# A nanobody against a Gracilibacteria (2Fe-2S)-binding protein

The target, a (2Fe-2S)-binding protein from a Gracilibacteria bacterium, or possibly one domain of it: MTQLRIENNKGELIKEVPIDVGRVLLSQLESHDIEIPNACRTGMCAACMCKIVSGSEHVIKNLRGEPAFPLGEDEVMTCIAGVKETDETIVLQTLYE

The starting nanobody: QVKLEESGGGLVQAGRSLRLSCAASEHHDGLRLDGWFRQAPGKERESVAVILWKIDRISYADSVKGRFTISRDNAKKTLYLQMNSLKPEDTAVYYCAAIFIGRRATVSWGQGTQVTVSS

In silico complex, binder last:
Amino acid sequence: MTQLRIENNKGELIKEVPIDVGRVLLSQLESHDIEIPNACRTGMCAACMCKIVSGSEHVIKNLRGEPAFPLGEDEVMTCIAGVKETDETIVLQTLYE
Amino acid sequence: QVKLEESGGGLVQAGRSLRLSCAASEHHDGLRLDGWFRQAPGKERESVAVILWKIDRISYADSVKGRFTISRDNAKKTLYLQMNSLKPEDTAVYYCAAIFIGRRATVSWGQGTQVTVSS
Repeated sequence: MTQLRIENNKGELIKEVPIDVGRVLLSQLESHDIEIPNACRTGMCAACMCKIVSGSEHVIKNLRGEPAFPLGEDEVMTCIAGVKETDETIVLQTLYE
Repeated sequence: QVKLEESGGGLVQAGRSLRLSCAASEHHDGLRLDGWFRQAPGKERESVAVILWKIDRISYADSVKGRFTISRDNAKKTLYLQMNSLKPEDTAVYYCAAIFIGRRATVSWGQGTQVTVSS
């Protein structure tokens, strides 16, 4: 089963959850009781930002909107981003804890 | 909840500068994002500049890069936006925001300050 792996900002595992290609990352994580900081939920702020540790080629950074400012290659706003169908685990780290 | 008060707006000619200030009622240690946002008539509010203090990252909207500079004075608990080379399209109400990131993100907004740039 393809997994979305969430780590804290020190690289420690928080949780692995099944990938859901139809939902933005923030919503998927919230449905599994993983709290990611958020405020605007529209790509305007950066509260929901995470670092992509691996699997960045399978991340859709603009599934439900456009980031209000440029992102680094390993950055994603979980409130507007999603994932493609893949057989590889995608690993994200929180930026804030 | 932090209280925010913007100042420094006004009417200026294109090509001139303004410096906006955002005074905060208190300083909070911990994870924090501060930013300036703006809303022009008939448009949605947009990000102008944000500071992510934990990772020492400053990001600007493409439309203001090279012209605007965000900064903070921790001793005065004040966030600044230096706006140089102003253009008529910068006309908007400017809001500051403090996004306190703990277990949940909470947002404090200021009341806004009008910036009008005439040609």

The site is mostly loops, with target residues scattered from E35 to A47, from A68 to G72, and at L95 and Y96. Strands contribute the target's M49 and E75. Numbering is sequential along each chain and follows no antibody scheme.

None of these binders has been made or tested, so every structure and binding effect is a prediction. Each candidate is built on the current lead, the best design so far. That is initially the starting nanobody, which has no reliably modelled position on the target.

## CDR1 and its neighbouring loops

A colleague thinks that L to G at position 33, I to L at position 101 and A to V at position 105 weaken predicted binding. Do you agree? The prediction does, and the starting design stays. Neither version settles convincingly on the target, so contacts cannot explain the difference.

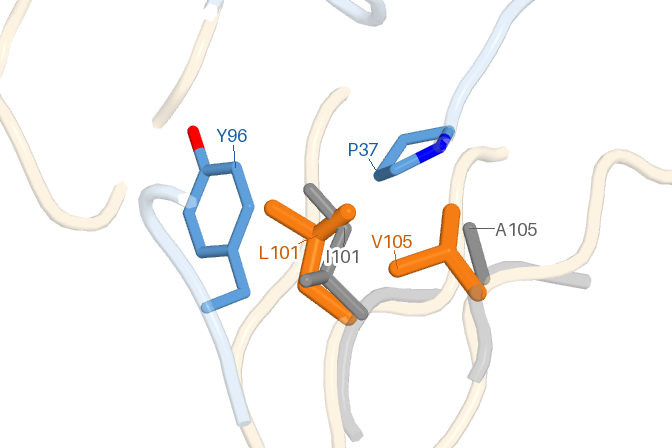
Binder changes A to V at position 105 and I to L at position 101 near target P37 and Y96, with the old binder laid onto the new pose, old side chains gray, new ones orange and target residues blue. The close-ups each come from a single predicted structure, whose polar contacts are dashed; the text follows the consensus of the predictions, so the two can differ.

Would you expect L to I at position 33 and V to I at position 107 to loosen the modelled hold? They tighten it greatly, and this candidate becomes the current lead. A credible pose emerges, with binder I33 against target A46 and A47, while binder I107 only grazes target A39. Isoleucine branches close to the backbone and may fit those small alanines well, though the two changes share the credit.

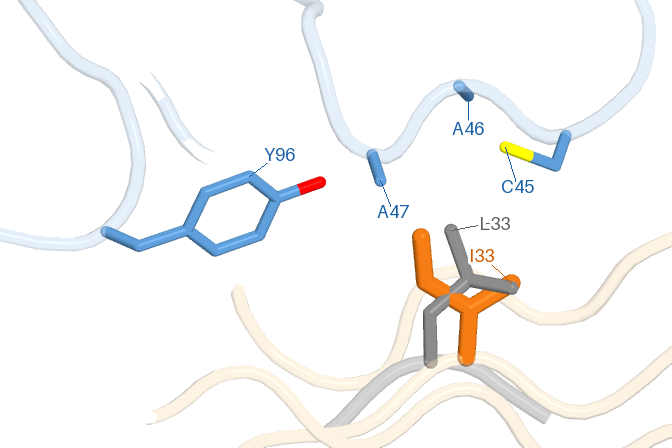
L to I at binder position 33, with target C45, A46, A47 and Y96.

Which is predicted to bind more strongly, the current lead or a candidate with L to I at position 31, I to L at position 33 and K to R at position 54? The lead is. Binder position 31 loses its contact with target Y96, and position 33 keeps target A46 but loses A47. Binder R54 rests on that tyrosine as lysine did. The lost nonpolar packing is a plausible cause.

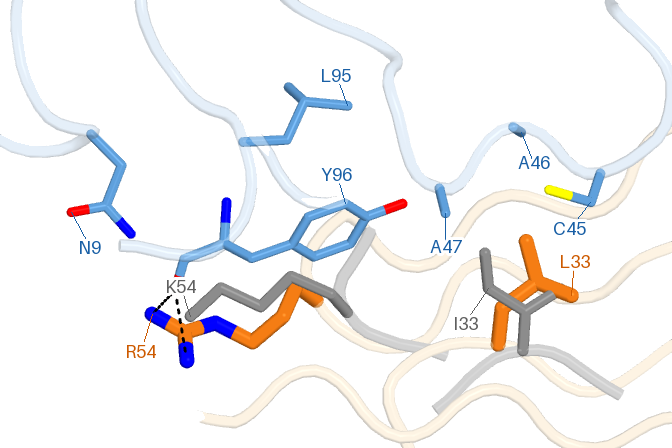
K to R at binder position 54 and I to L at position 33, with target A46, A47, L95 and Y96.

Do I to T at position 33, L to N at position 52 and S to D at position 59 make a better or a worse binder? A much worse one, by prediction, with no dependable pose. In the lead, binder I33 meets target A46 and A47, binder L52 brushes target A46, M49 and Y96, and binder S59 touches target F69. Polar or charged replacements may be costly to bury against such a nonpolar surface.

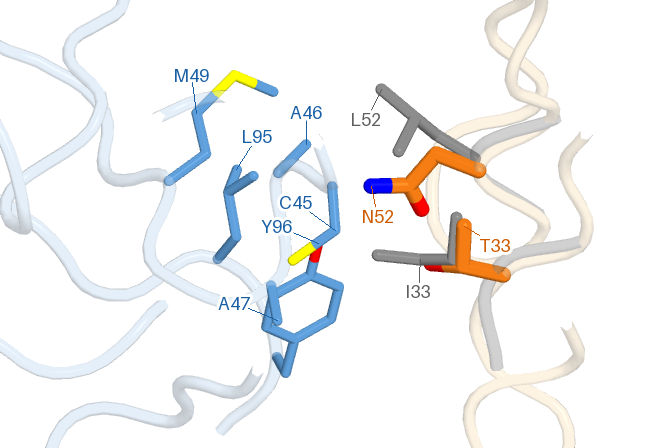
I to T at binder position 33 and L to N at position 52, laid onto the earlier design's pose, with target A46, A47, M49 and Y96.

## CDR2 and the surface around target F69

Is V to Y at position 50, with A to S at position 105, worth synthesizing for tighter binding? No, it is predicted to bind worse. Binder Y50 keeps target F69 and adds A46, binder L52 settles against that alanine, and binder R103 gains a salt bridge to target E35. Binder S105, however, only skims target P37 and N38, where alanine sat snugly, and nearby A39. Looser packing there, or an awkwardly large ring at position 50, may outweigh the gains.

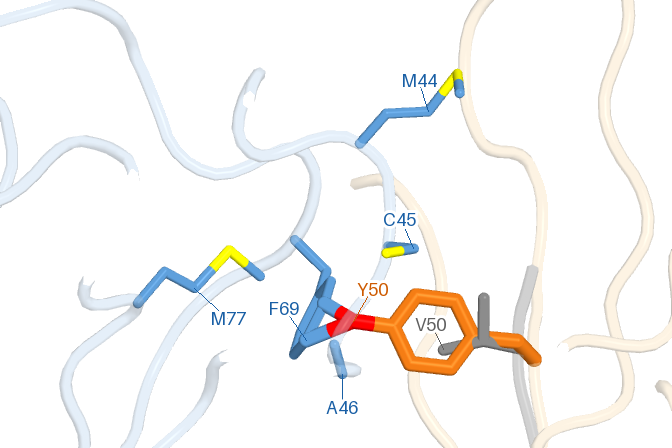
V to Y at binder position 50, with target M44, C45, A46 and F69.

Is my colleague correct that I to L at position 33, L to I at position 52 and K to V at position 54 lower predicted affinity? Yes, they do. Binder L33 loses target A47 and only brushes C45 and A46. Binder I52 shifts to target F69, V54 meets target L95 and Y96, and I107 reaches target C40. Binder S47 also switches its backbone hydrogen bond from target M44 to A68. Together these suggest a less favorable seating of the nanobody.

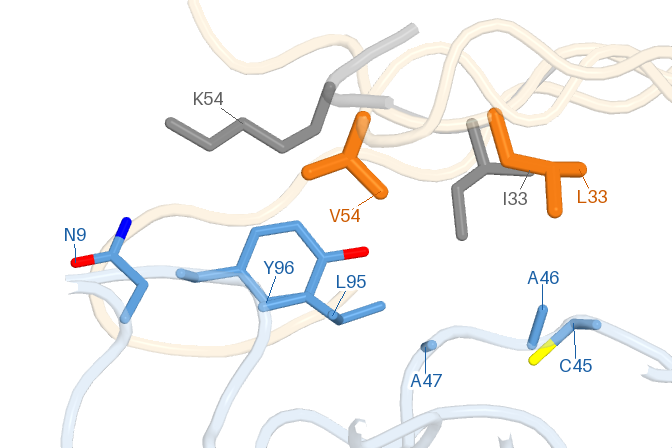
K to V at binder position 54 and I to L at position 33, with target C45, A46, L95 and Y96.

Should V to I at position 50 and S to L at position 59 loosen the computed grip? They strengthen it markedly, and both carry forward in a new lead. Each position already touches target F69, and the larger aliphatic side chains probably cover its ring better. Binder S47 now leans on that ring too, and L52 on target A46. The gain comes even though binder I33 loses target A46 and binder A105 loses target P37.

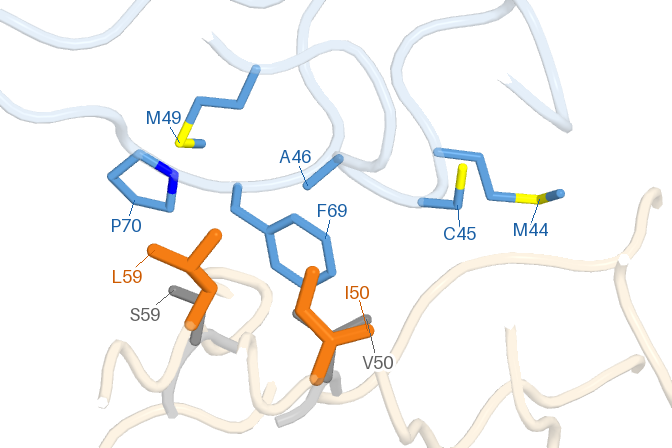
S to L at binder position 59 and V to I at position 50, with target A46, M49, F69 and P70.

How would you rank L to I at position 59 and A to L at position 105 against the current lead? The lead is predicted to be far stronger. Binder I59 still meets target F69, while L105 extends from target N38 to P37 and A39. These contacts do not explain the drop, although crowding at position 105 or a poorer shape at position 59 could.

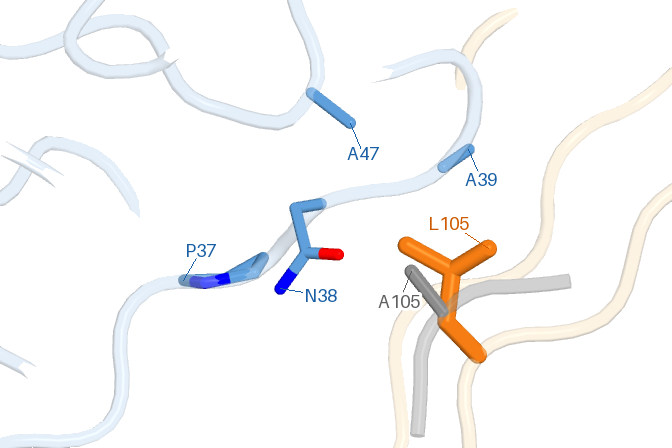
A to L at binder position 105, with target P37, N38, A39 and A47.

Could you judge whether L to N at position 31 and L to S at position 59 help or harm? They harm predicted binding. Binder N31 lies against target Y96, which leucine only grazed. Binder S59 still touches target F69, but binder D62 loses target P70. Serine offers much less nonpolar surface, so the result fits a preference for leucine at position 59 without isolating it.

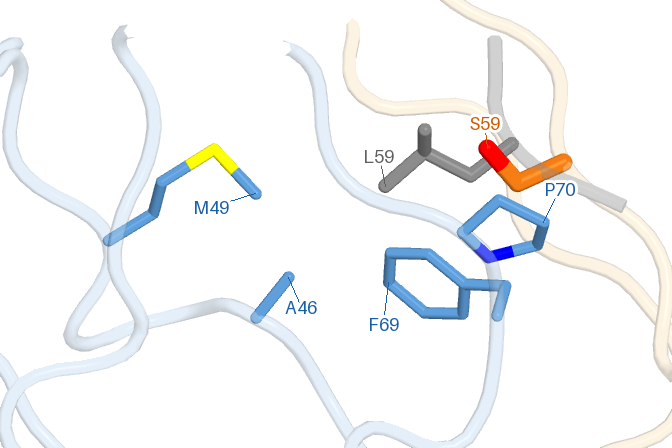
L to S at binder position 59, with target A46, M49, F69 and P70.

## The loops around target L95 and Y96

For tighter binding, would you make the candidate with L to F at position 31 and K to W at position 54? Probably not, since predicted binding is about the same and the lead stays. Binder F31 sits more fully on target Y96. Binder W54 keeps that tyrosine, adds target L95 and hydrogen-bonds to its backbone. The added contacts bring no clear benefit, for reasons the model does not reveal.

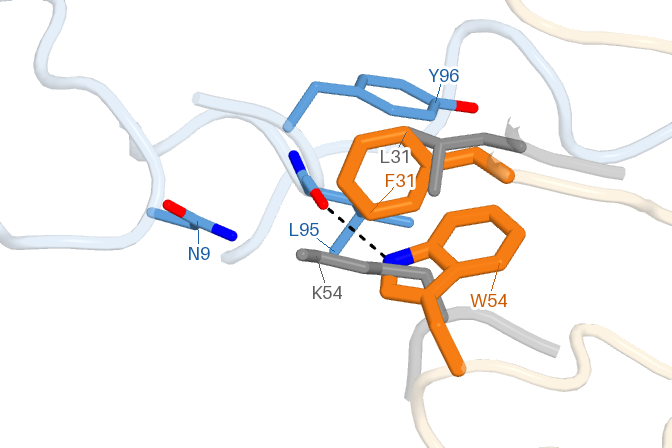
K to W at binder position 54 and L to F at position 31, with target N9, L95 and Y96.

My colleague expects weaker binding from G to R at position 30, K to A at position 54 and F to V at position 100. Would you? The prediction is stronger binding, and all three enter the current lead. Binder R30 brushes target Y96, where glycine had no lasting contact, and A54 keeps the tyrosine contact that lysine made. Position 100 stays off the target, while binder L52 moves from target A46 to L95. Trimming the lysine may let CDR2 settle better, but no single change can be credited.

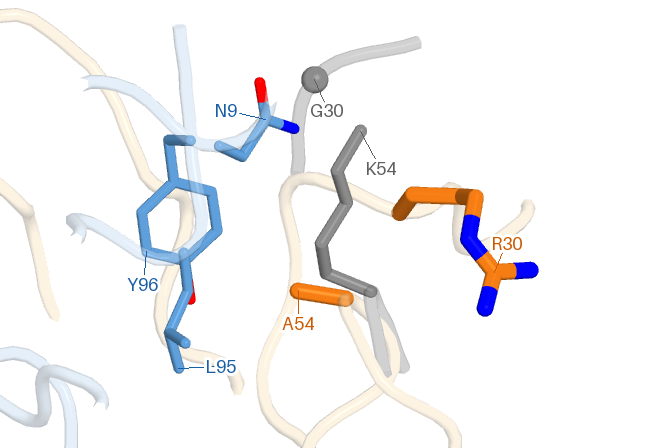
K to A at binder position 54 and G to R at position 30, with target N9, L95 and Y96.

Will I to D at position 55 and I to K at position 99 slacken the modelled hold? Yes, severely. Binder D55 loses target L95, as does L52. Binder K99 trades packing on target C45 for a hydrogen bond to its backbone and a contact with A47. Binder L31 leaves target Y96 and I33 leaves target A47, though binder W53 and A54 pick up target Y96 and L95 respectively. Charges probably suit these nonpolar spots poorly.

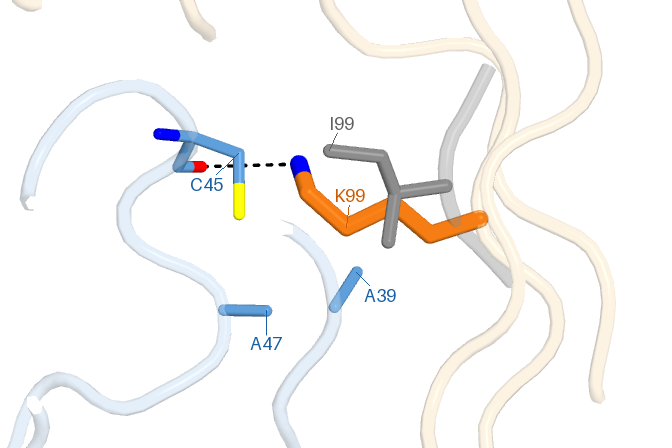
I to K at binder position 99, with target A39, C45 and A47.

Between the current lead and a candidate with L to F at position 52 and I to D at position 101, which should bind more strongly? The lead, by a wide predicted margin. Binder F52 exchanges target L95 for A46, M49 and Y96. Binder D101 loses its footing on target P37, A47 and Y96, all of which isoleucine touched. Losing that nonpolar bridge is a likely cause, and the new ring may contribute.

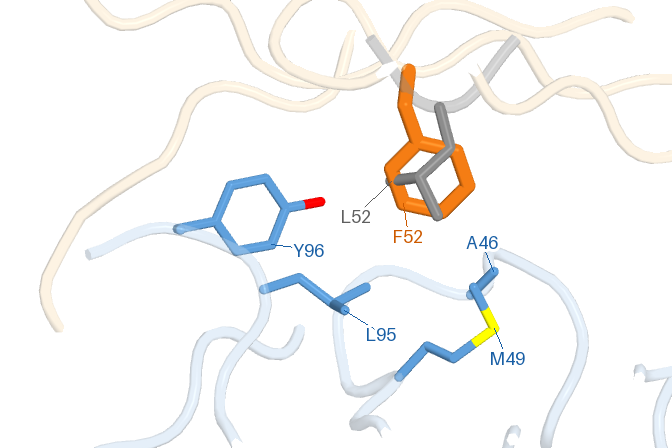
L to F at binder position 52, with target A46, M49, L95 and Y96.

## The surface from target A46 to E75

Does the binder get better or worse with I to H at position 50 and L to W at position 52? It is predicted to get far worse. Binder H50 stays on target F69, W52 adds target A46 and M49 to L95, and A105 gains target A39. Contacts alone do not account for this, but rigid rings may fit poorly where aliphatic side chains sat.

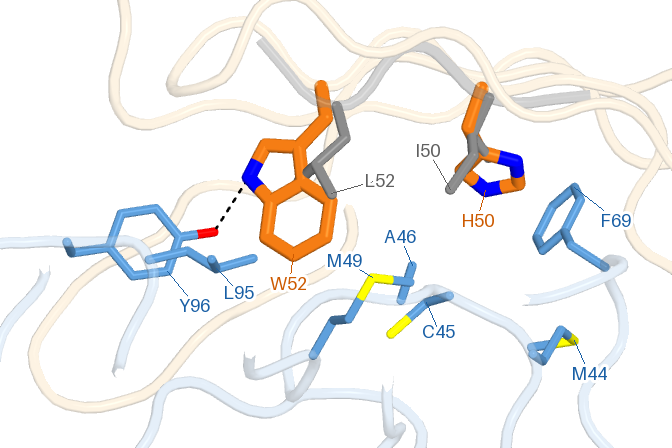
L to W at binder position 52 and I to H at position 50, with target A46, M49, F69 and L95.

Does R to M at position 30, with L to W at position 52, merit synthesis as a tighter binder? No, its computed binding is much weaker. Binder M30 loses arginine's light touch on target Y96. Binder W52 spreads from target L95 to A46, M49 and Y96, hydrogen-bonding to the tyrosine. Every candidate with a ring at position 52 has dropped sharply, which suggests too much bulk, although each has another change.

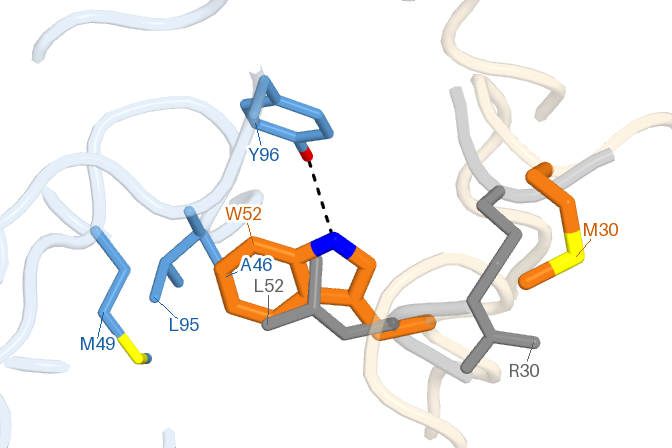
L to W at binder position 52 and R to M at position 30, with target A46, M49, L95 and Y96.

Would you side with a colleague who predicts poorer binding for I to F at position 50, R to N at position 57 and L to W at position 59? The model does, and the loss is large. Both rings keep target F69, with binder F50 adding target C45 and W59 adding target A46 and M49. Binder I33 and L52 also gain contacts. But binder N57 merely grazes target E75, where arginine formed a salt bridge. The lost charge pair and crowding by the rings could both matter.

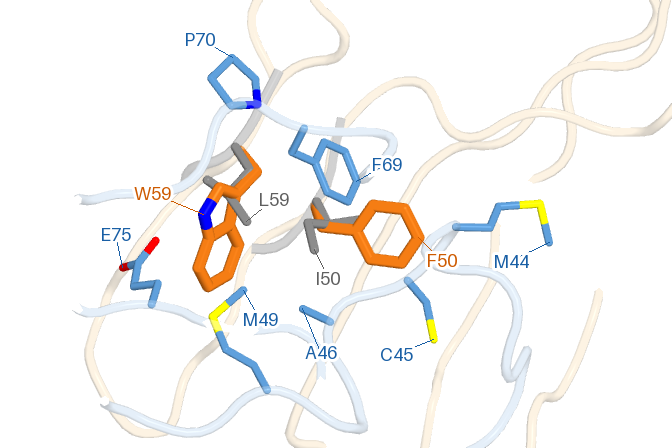
L to W at binder position 59 and I to F at position 50, with target C45, A46, M49, F69 and E75.

Do you expect a looser hold from I to L at position 33, R to G at position 57 and G to R at position 102? The predicted hold is indeed looser. Binder L33 adds target A46 to A47, and I50 gains target C45. However, binder G57 gives up the salt bridge to target E75, and R102 loses glycine's faint contact with target P37. Binder L52 and I55 both leave target L95, and I101 leaves target A47. These losses probably outweigh the gains.

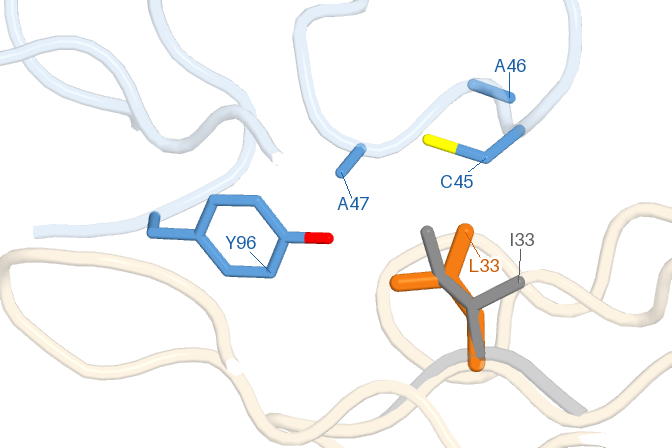
I to L at binder position 33, with target C45, A46, A47 and Y96.

## What this target wants from a binder

The best design is the lead that introduced R30, A54 and V100, and it retains I33, I107, I50 and L59 from earlier leads. Its interface is modelled with confidence, and it is predicted to bind far better than the start.

Its sequence: QVKLEESGGGLVQAGRSLRLSCAASEHHDRLRIDGWFRQAPGKERESVAIILWAIDRILYADSVKGRFTISRDNAKKTLYLQMNSLKPEDTAVYYCAAIVIGRRATISWGQGTQVTVSS

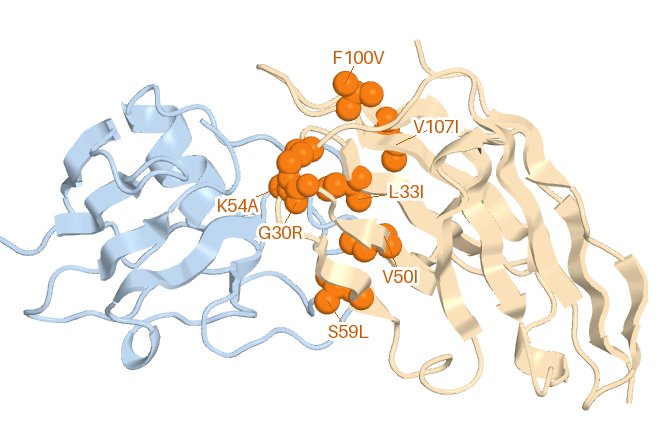
The final complex, with the target pale blue, the binder pale orange and side chains that differ from the start as orange spheres.

The predictions favor medium-sized aliphatic side chains across most of the interface. Binder I50 and L59 cover target F69, and binder L52 and I55 meet target L95. Binder I33 rests on target A47, I99 on target C45, and I101 across target P37, A47 and Y96. Binder L31 and A54 also touch that tyrosine, while small A105 sits against target N38.

Among the polar contacts, the predictions favor keeping binder R57 paired with target E75. The framework takes part too: binder S47 hydrogen-bonds to the backbone of target M44, F37 lies against that methionine, and D62 touches target P70. Binder R104 sits near the like charge of target R41, a possible liability that no candidate addresses.

The predictions disfavor rings at binder positions 50 and 52, charges at 55, 99 and 101, polar replacements at 33, 52 and 59, and leucine for isoleucine at 33. Because changes always come in groups, these preferences are inferences. Overall, the modelled results favor a close nonpolar fit, and extra contacts from bulkier side chains are no guarantee of one.